# Tuning a minibinder against a YscD cytoplasmic domain-containing protein

The surface this binder covers has two parts: a helical stretch rich in leucine and phenylalanine, with charged residues along its borders, and a more polar patch of strands and loops. It belongs to a YscD cytoplasmic domain-containing protein from unclassified Bdellovibrionales. The binder is a 70-residue miniprotein that meets it mainly through five strands.

Target sequence, possibly one domain of the protein: MIAIEFTKSPDEDILNCRYERLQRKITVGSTRNHNIIISDPEINNSTMTLSTDQDGVWVDNNDKHNYYLSNQKKVSGKKLHHINDEITIGKTTFKIIHYKHQTHPDKITEFKYLKKQQEHKNPSLKLLLEKLKHELKNITFKSFENEQ

Starting binder: MLEFLNFRIFKKGLVKIYFKDEEKDESIDFEALLVKNKDGKEYYNVIIIRRKKVKGKIKEKIRRIIVPLN

Backbone model:
């Protein structure tokens, strides 16, 4: 589980928002393929990886040719971080709020966690998220194997 | 294993939720659009997009559902 809070960003939608994920490894970047999507014009195609172990949260910018700021110090590649550490990439800064090294959750567990978070913030979404939880439980990919 | 990838709420009642299994090259996109008709009824039009890489090509299957709100 990894929780971060954005304290500085050109993206008003994420500023001062807390993001919590149950996974041991998450990505932060500008595309739909990232677990936490940020909009920052100085960040193009960059992917930052956050991962837990027993000792803390490893932060990796996956780019030896560029740096990020770890508590205002230039760092490239992978570095271990702890609660209250600040990470800056482009104009975006986030703080590590909490972490727990735990078993990787399945899709149903992760969706239940998402559902609880969003229903609290957006009660109007309850019917939609209940229906989507049911759909998620029943989804398979077997039909792709039988296609002609 | 399919894992939660992203969730975002956009303006005008658009909601997107993505799951991905990188090992199997499988993904699920839920894309829901809030619709308000002239009679005051509200519902989500939901597109469920399953994707899988088969023999080097990405194939997708689309299913549509409606979630009434009133």
């Amino acid at each position: 589980m990894i929780a971060i809070e954005f304290t500085k960003s050109p993206d008003e939608d994420i500023l001062n928002c807390r993001y919590e994920r149950l996974q041991r490894k998450i990505t932060v970047g500008s595309t739909r393929n990232h677990n936490i999507i940020i909009s920052d014009p100085e960040i193009n195609n960059s992917t930052m990886t956050l991962s837990t172990d027993q000792d803390g949260v490893w932060v990796d910018n996956n780019d030896k040719h560029n740096y990020y700021l770890s508590n205002q110090k230039k760092v490239s590649g992978k570095k271990l971080h702890h609660i209250n550490d600040e990470i800056t990439i482009g104009k975006t800064t986030f703080k590590i709020i909490h972490y727990k090294h735990q078993t990787h959750p399945d899709k149903i567990t992760e969706f239940k966690y998402l559902k609880k978070q969003q229903e609290h913030k957006n009660p109007s979404l309850k019917l939609l998220l209940e229906k989507l939880k049911h759909e998620l439980k029943n989804i398979t990919f077997k039909s792709f194997e039988n296609e002609q | 294993m399919l894992e939660f990838l992203n969730f975002r709420i956009f303006k005008k009642g658009l909601v997107k939720i993505y799951f991905k299994d990188e090992e199997k090259d499988e993904s699920i996109d839920f894309e829901a659009l809030l619709v308000k008709n002239k009679d005051g009824k509200e519902y989500y039009n939901v597109i469920i997009i399953r994707r899988k890489k088969v023999k080097g090509k990405i194939k997708e299957k689309i299913r549509r559902i409606i979630v009434p709100l009133n």

All the complexes here are computer models, and every outcome is predicted from them rather than measured. Each round mutates the current lead, initially the starting binder, and is judged against it.

## Round 1: R8I

R8I leaves predicted binding about the same. In the binder's first strand, R8 forms salt bridges with target D11 and D13, whereas isoleucine packs against target I37. A hydrophobic contact may compensate for the lost charge pairing. The lead keeps R8.

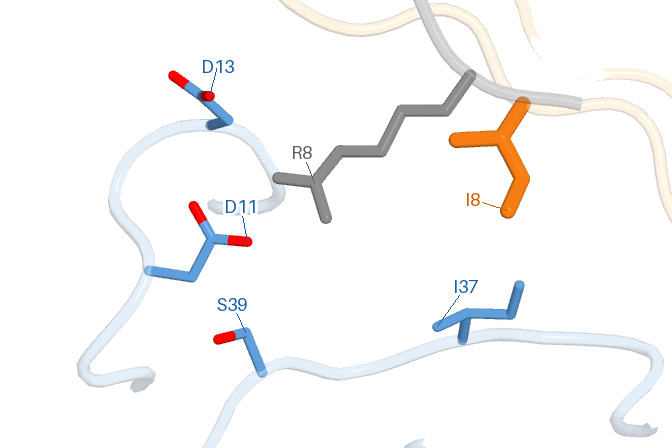
R8I beside target D11, D13, I37 and S39, with the old side chain gray, the new one orange and target residues blue. The close-ups each come from a single predicted structure, whose polar contacts are dashed; the discussion ignores those that don't recur across predictions.

## Round 2: Y44I

With Y44I, the modelled interface deteriorates sharply. Y44, in the fourth strand, rests against target L125 and L128. Isoleucine may be too short to cover these helical leucines, but the mutant cannot be placed on the target with confidence, so that explanation is tentative. The tyrosine stays.

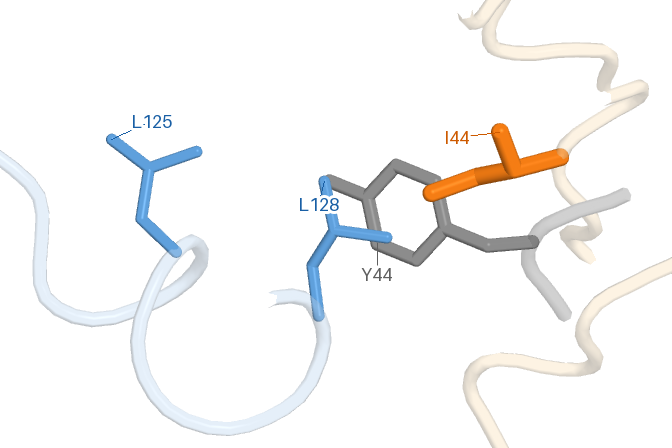
Y44I with target L125 and L128.

## Round 3: Y18E

Y18E makes no real difference to predicted binding. The second-strand tyrosine packs against target R32, and glutamate forms a salt bridge with it instead. Arginine offers both a surface to pack on and a positive charge, which may be why either partner serves. The lead is unchanged.

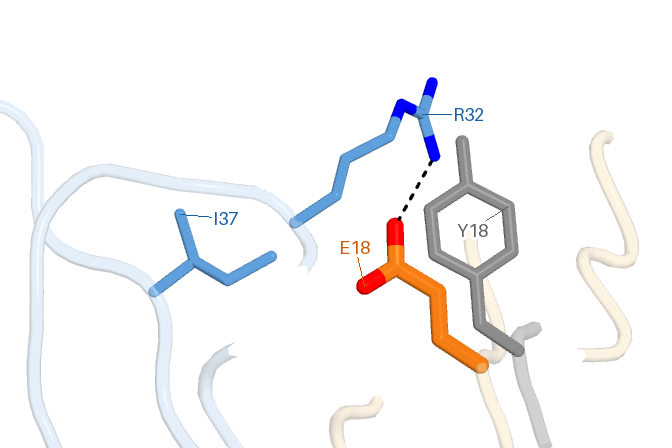
Y18E with target R32 and I37.

## Round 4: I48V

The modelled interface holds steady with I48V. In the fourth strand, I48 lies against target E135, while the shorter valine only grazes target I139. The original contact seems to contribute little, and the mutation is not kept.

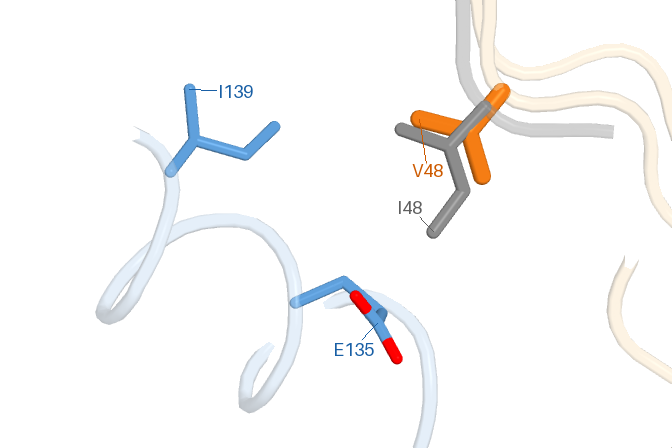
I48V with target E135 and I139.

## Round 5: F30L

F30L is expected to bind about as well as the lead. From the third strand, F30 spans target L132, E135, L136 and I139, and leucine retains only L132. Contacts also shift along the binder's first strand, but none clearly explains why the loss is tolerated. F30 remains.

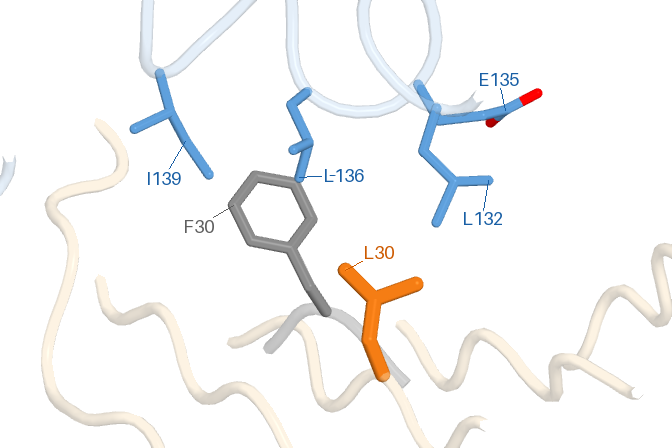
F30L with target L132, E135, L136 and I139.

## Round 6: V67I

Predicted binding is essentially unmoved by V67I. The fifth-strand valine touches target L127, L128 and K131, while isoleucine keeps only K131. The extra carbon brings no additional packing, and the lead retains valine.

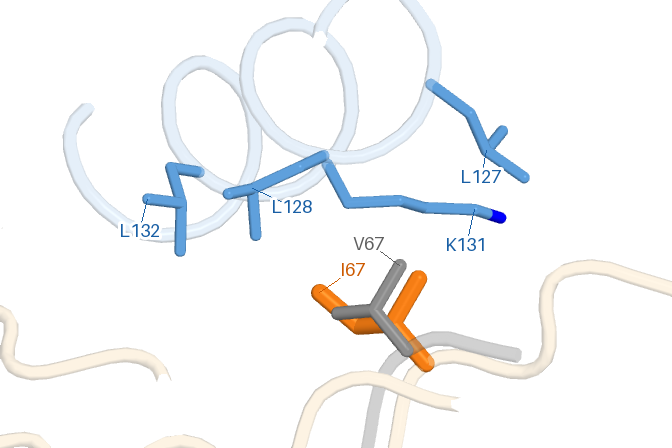
V67I with target L127, L128, K131 and L132.

## Round 7: L5F/R50Q

L5F/R50Q yields a comparable predicted binder. In the first strand, F5 preserves the backbone hydrogen bond to target N35 and the packing on N33 and H34. In the fourth, Q50 keeps arginine's hydrogen bond to the target T140 backbone and its contacts with F141 and F144, adding I139.

A long polar side chain may suffice at position 50 without a charge, though the paired mutations could mask each other. Neither is carried forward.

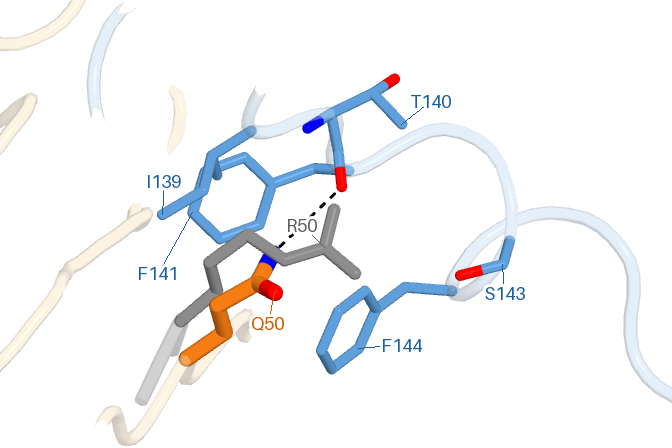
R50Q with target I139, T140, F141, S143 and F144.

## Round 8: D29E

D29E improves the modelled interface and becomes the current lead. Both acids form a salt bridge from the third strand to target R32, and glutamate's extra reach may make that pairing easier. Binder E3 also gains a salt bridge with target K107 as contacts shift near the binder's N-terminus, so the benefit need not be local.

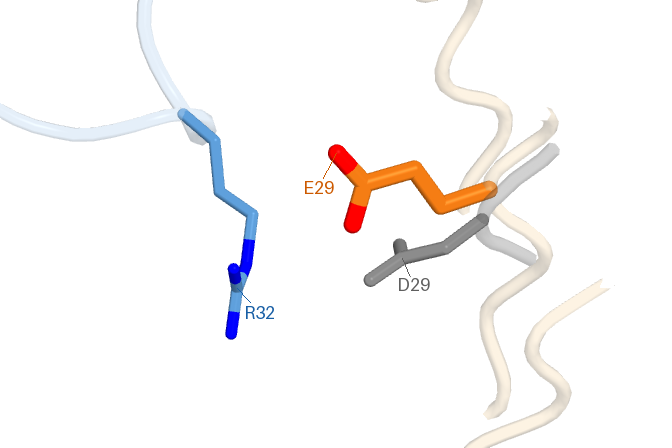
D29E with target R32.

## Round 9: I9V

I9V produces no appreciable change in predicted binding. In the current lead, first-strand I9 packs against target Q118, whereas valine just brushes Q118, N122 and L125. Close packing here appears dispensable. The lead keeps I9.

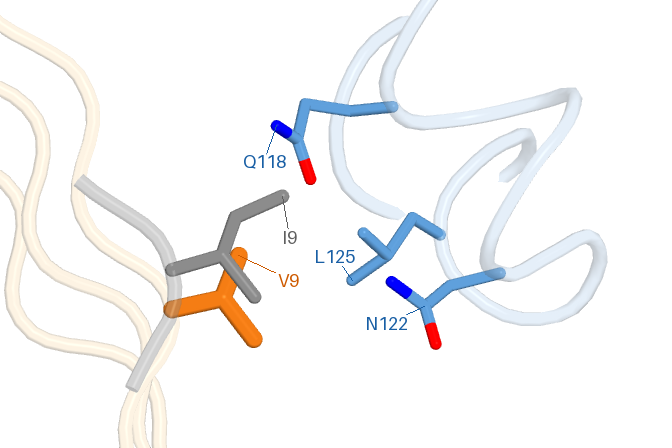
I9V with target Q118, N122 and L125.

## Round 10: L5V

The L5V mutant is a better predicted binder and takes over as lead. Valine makes the same backbone hydrogen bonds to target R21 and N35 as leucine, and still packs on N33. Binder Y18 gains a contact with N33 too. Valine's preference for strands may steady this backbone pairing, though the contacts alone do not settle the cause.

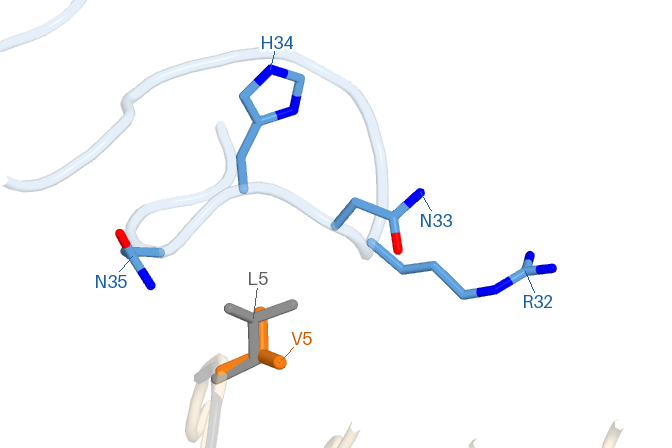
L5V with target R32, N33, H34 and N35.

## Round 11: F7I

After F7I, the modelled interface is about as good as before. The first-strand phenylalanine packs against target F111, Q118 and L129, while isoleucine makes only glancing contact with the last two. An aromatic ring seems optional here, but the lead does not change.

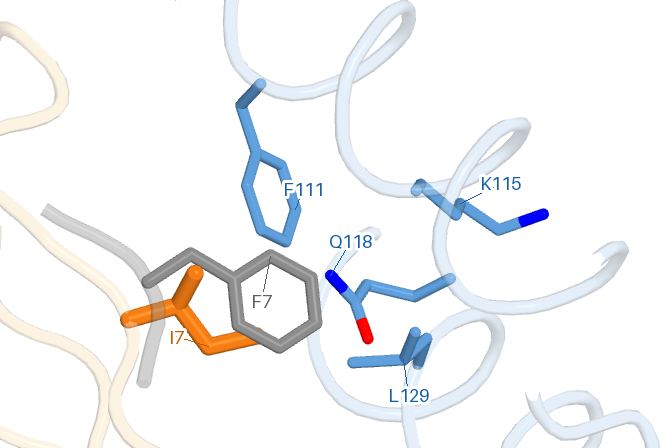
F7I with target F111, K115, Q118 and L129.

## Round 12: N6G

N6G is expected to be a much weaker binder. N6 hydrogen-bonds to the backbone of target R32 and H34 and packs against N35 and I37. Glycine manages only a faint touch on N35, and neighbouring binder V5 loses its backbone bond to target R21. Removing the amide and adding flexibility probably both loosen the first strand, so N6 stays.

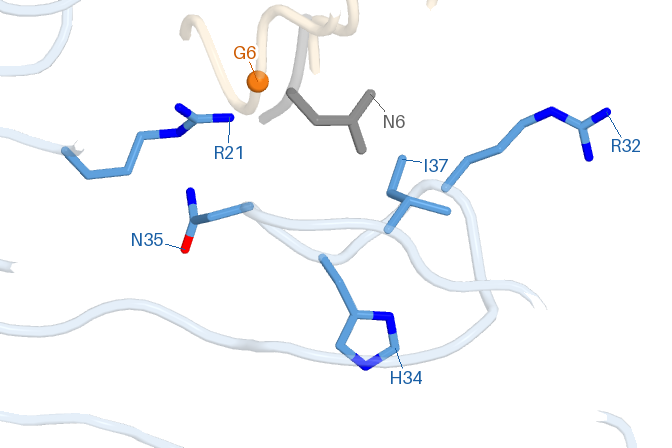
N6G with target R21, R32, H34, N35 and I37.

## Round 13: A32S

The modelled interface improves with A32S, which joins the lead. Alanine and serine both sit in the third strand against target L128. Serine adds a hydroxyl, but no new hydrogen bond to the target appears, leaving the gain unexplained.

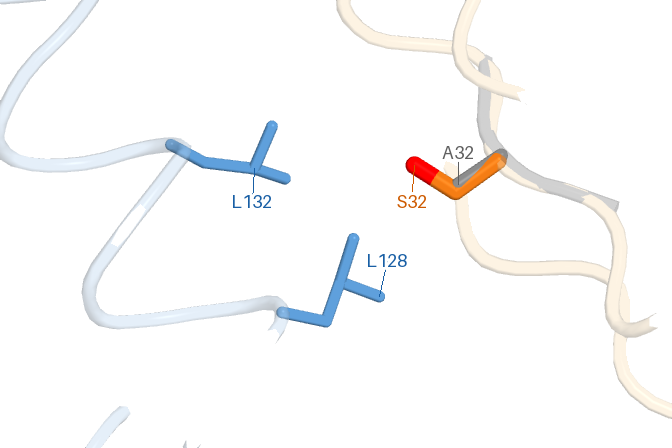
A32S with target L128 and L132.

## Round 14: I48M/K59Y

I48M/K59Y makes a poorer predicted binder. Position 48 trades contact with target E135 for I139. In the fifth strand, Y59 still packs on target F144 but cannot reproduce lysine's salt bridge with E147, and binder R50 loses a hydrogen bond to target S143. The lost polar contacts are a plausible cause, although neither mutation is tested alone. Both are dropped.

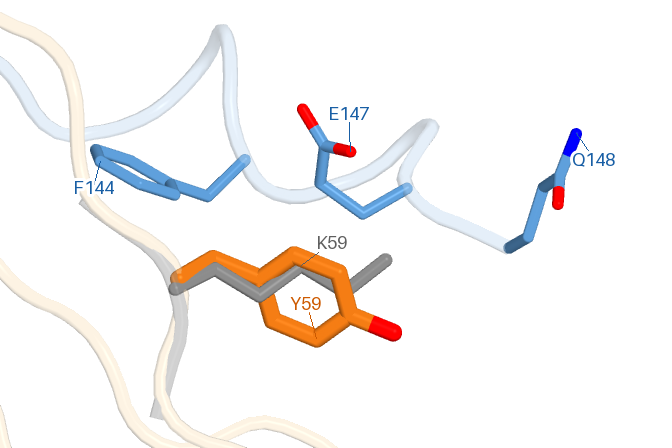
K59Y with target F144, E147 and Q148.

## Round 15: F7M/I28V

F7M/I28V is expected to be a stronger binder and becomes the current lead. Methionine keeps phenylalanine's contacts with target L114 and Q118 while giving up F111 and L129. Third-strand V28 packs on target I139, just as isoleucine does.

Elsewhere, binder L2 now reaches target I139, and binder V46 meets target L132. The slimmer side chains may let the surfaces settle together, but the credit belongs to the pair.

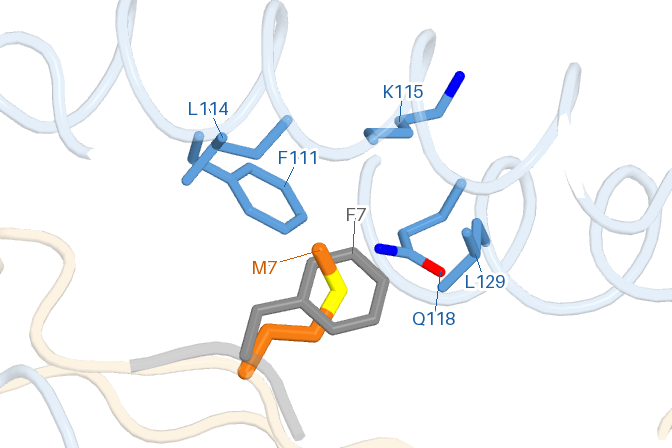
F7M with target F111, L114, K115, Q118 and L129.

## Round 16: F4D

F4D causes a large deterioration in the modelled interface. The first-strand ring packs among target R21, K107, F111 and L114, whereas aspartate only skims Q23, N35 and E110. Binder V5 also loses its backbone bond to target R21. A short acid is probably a poor substitute on this largely nonpolar surface, especially near an acidic neighbour. F4 is retained.

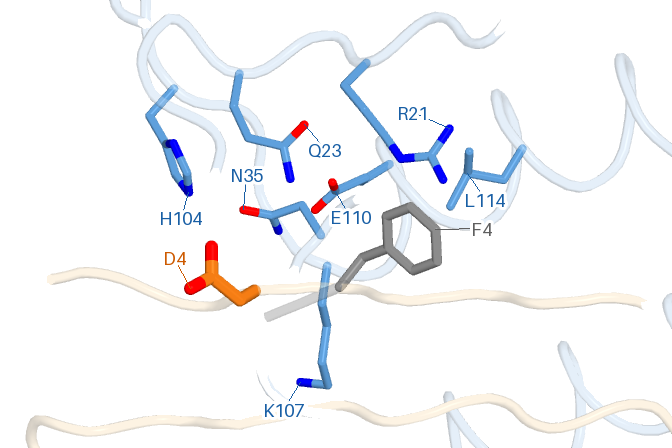
F4D with target R21, Q23, N35, H104, K107, E110 and L114.

## Round 17: E3Y

With E3Y, the design is a poorer predicted binder. E3, at the start of the first strand, packs on target K107. Tyrosine adds contacts with target Q23, D106 and E110, plus hydrogen bonds involving Q23 and the P105 backbone.

However, binder L2 leaves target I139 and F141, and binder F4 loses target R21. The bulky ring seems to win its contacts at its neighbours' expense, so the lead keeps E3.

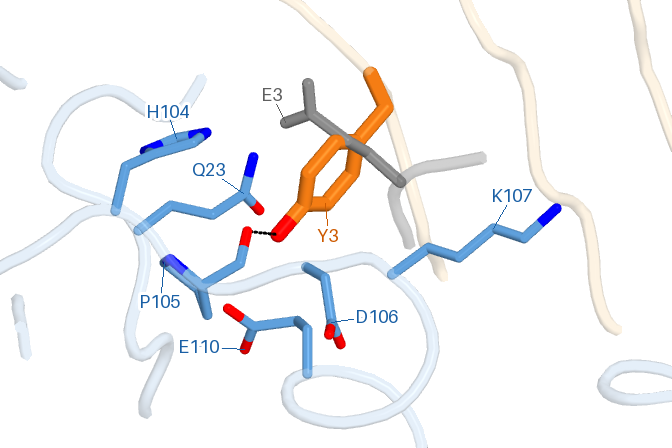
E3Y with target Q23, H104, P105, D106, K107 and E110, with the old binder laid onto the new pose.

## Round 18: F19Y

F19Y is predicted to bind far more weakly. In the second strand, F19 nestles against target I108, F111 and L136, but tyrosine keeps only L136. Binder F4 also loses target R21 and K107. The added hydroxyl probably fits badly among these hydrophobic side chains, and the mutation is discarded.

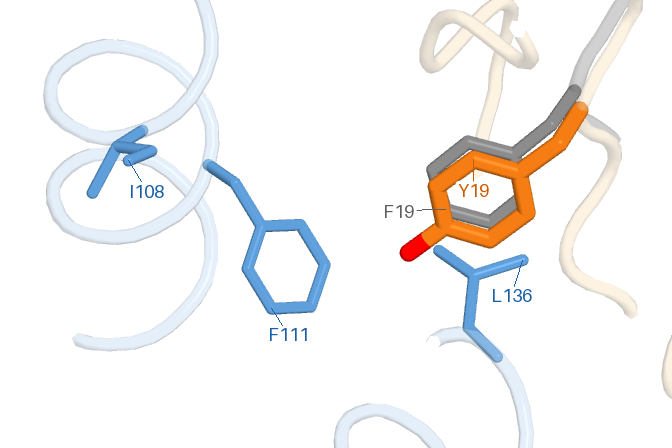
F19Y with target I108, F111 and L136.

## What this target wants from a binder

The best design is the round 15 lead, carrying L5V/F7M/I28V/D29E/A32S. It is a far better predicted binder than the start, and its interface is modelled with confidence.

Final binder: MLEFVNMRIFKKGLVKIYFKDEEKDESVEFESLLVKNKDGKEYYNVIIIRRKKVKGKIKEKIRRIIVPLN

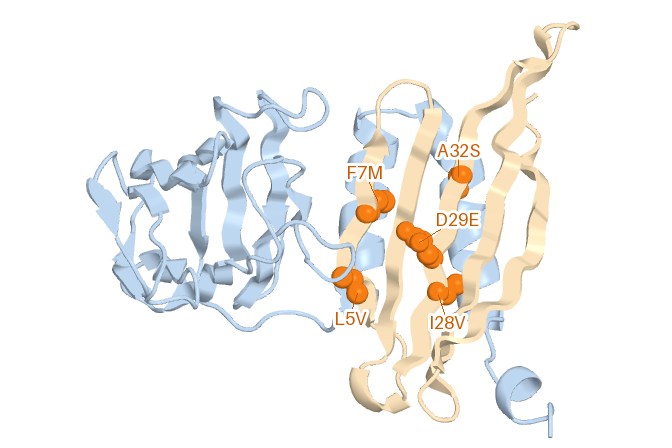
The final complex, with the target pale blue, the binder pale orange and side chains that differ from the start shown as orange spheres.

The predictions favor phenylalanine at binder positions 4 and 19, covering the hydrophobic surface around target F111. They also favor Y44 against target L128, though that evidence is less certain. On the polar patch, they favor asparagine at position 6 to hydrogen-bond with the target backbone, next to a strand-forming valine at 5.

Around these anchors, the models prefer modest changes: methionine at 7 together with valine at 28, a small serine at 32, and glutamate at 29, although its salt bridge with target R32 is absent from the final model. Binder positions 8, 9, 18, 30 and 67 tolerate the substitutions tried.

The predictions argue against an acid at 4, glycine at 6, a hydroxyl on the ring at 19 and isoleucine at 44. Tyrosine at 3 and the I48M/K59Y pair are also best avoided. Extra contacts alone are no guide to a better predicted binder, particularly when they come at the expense of existing packing.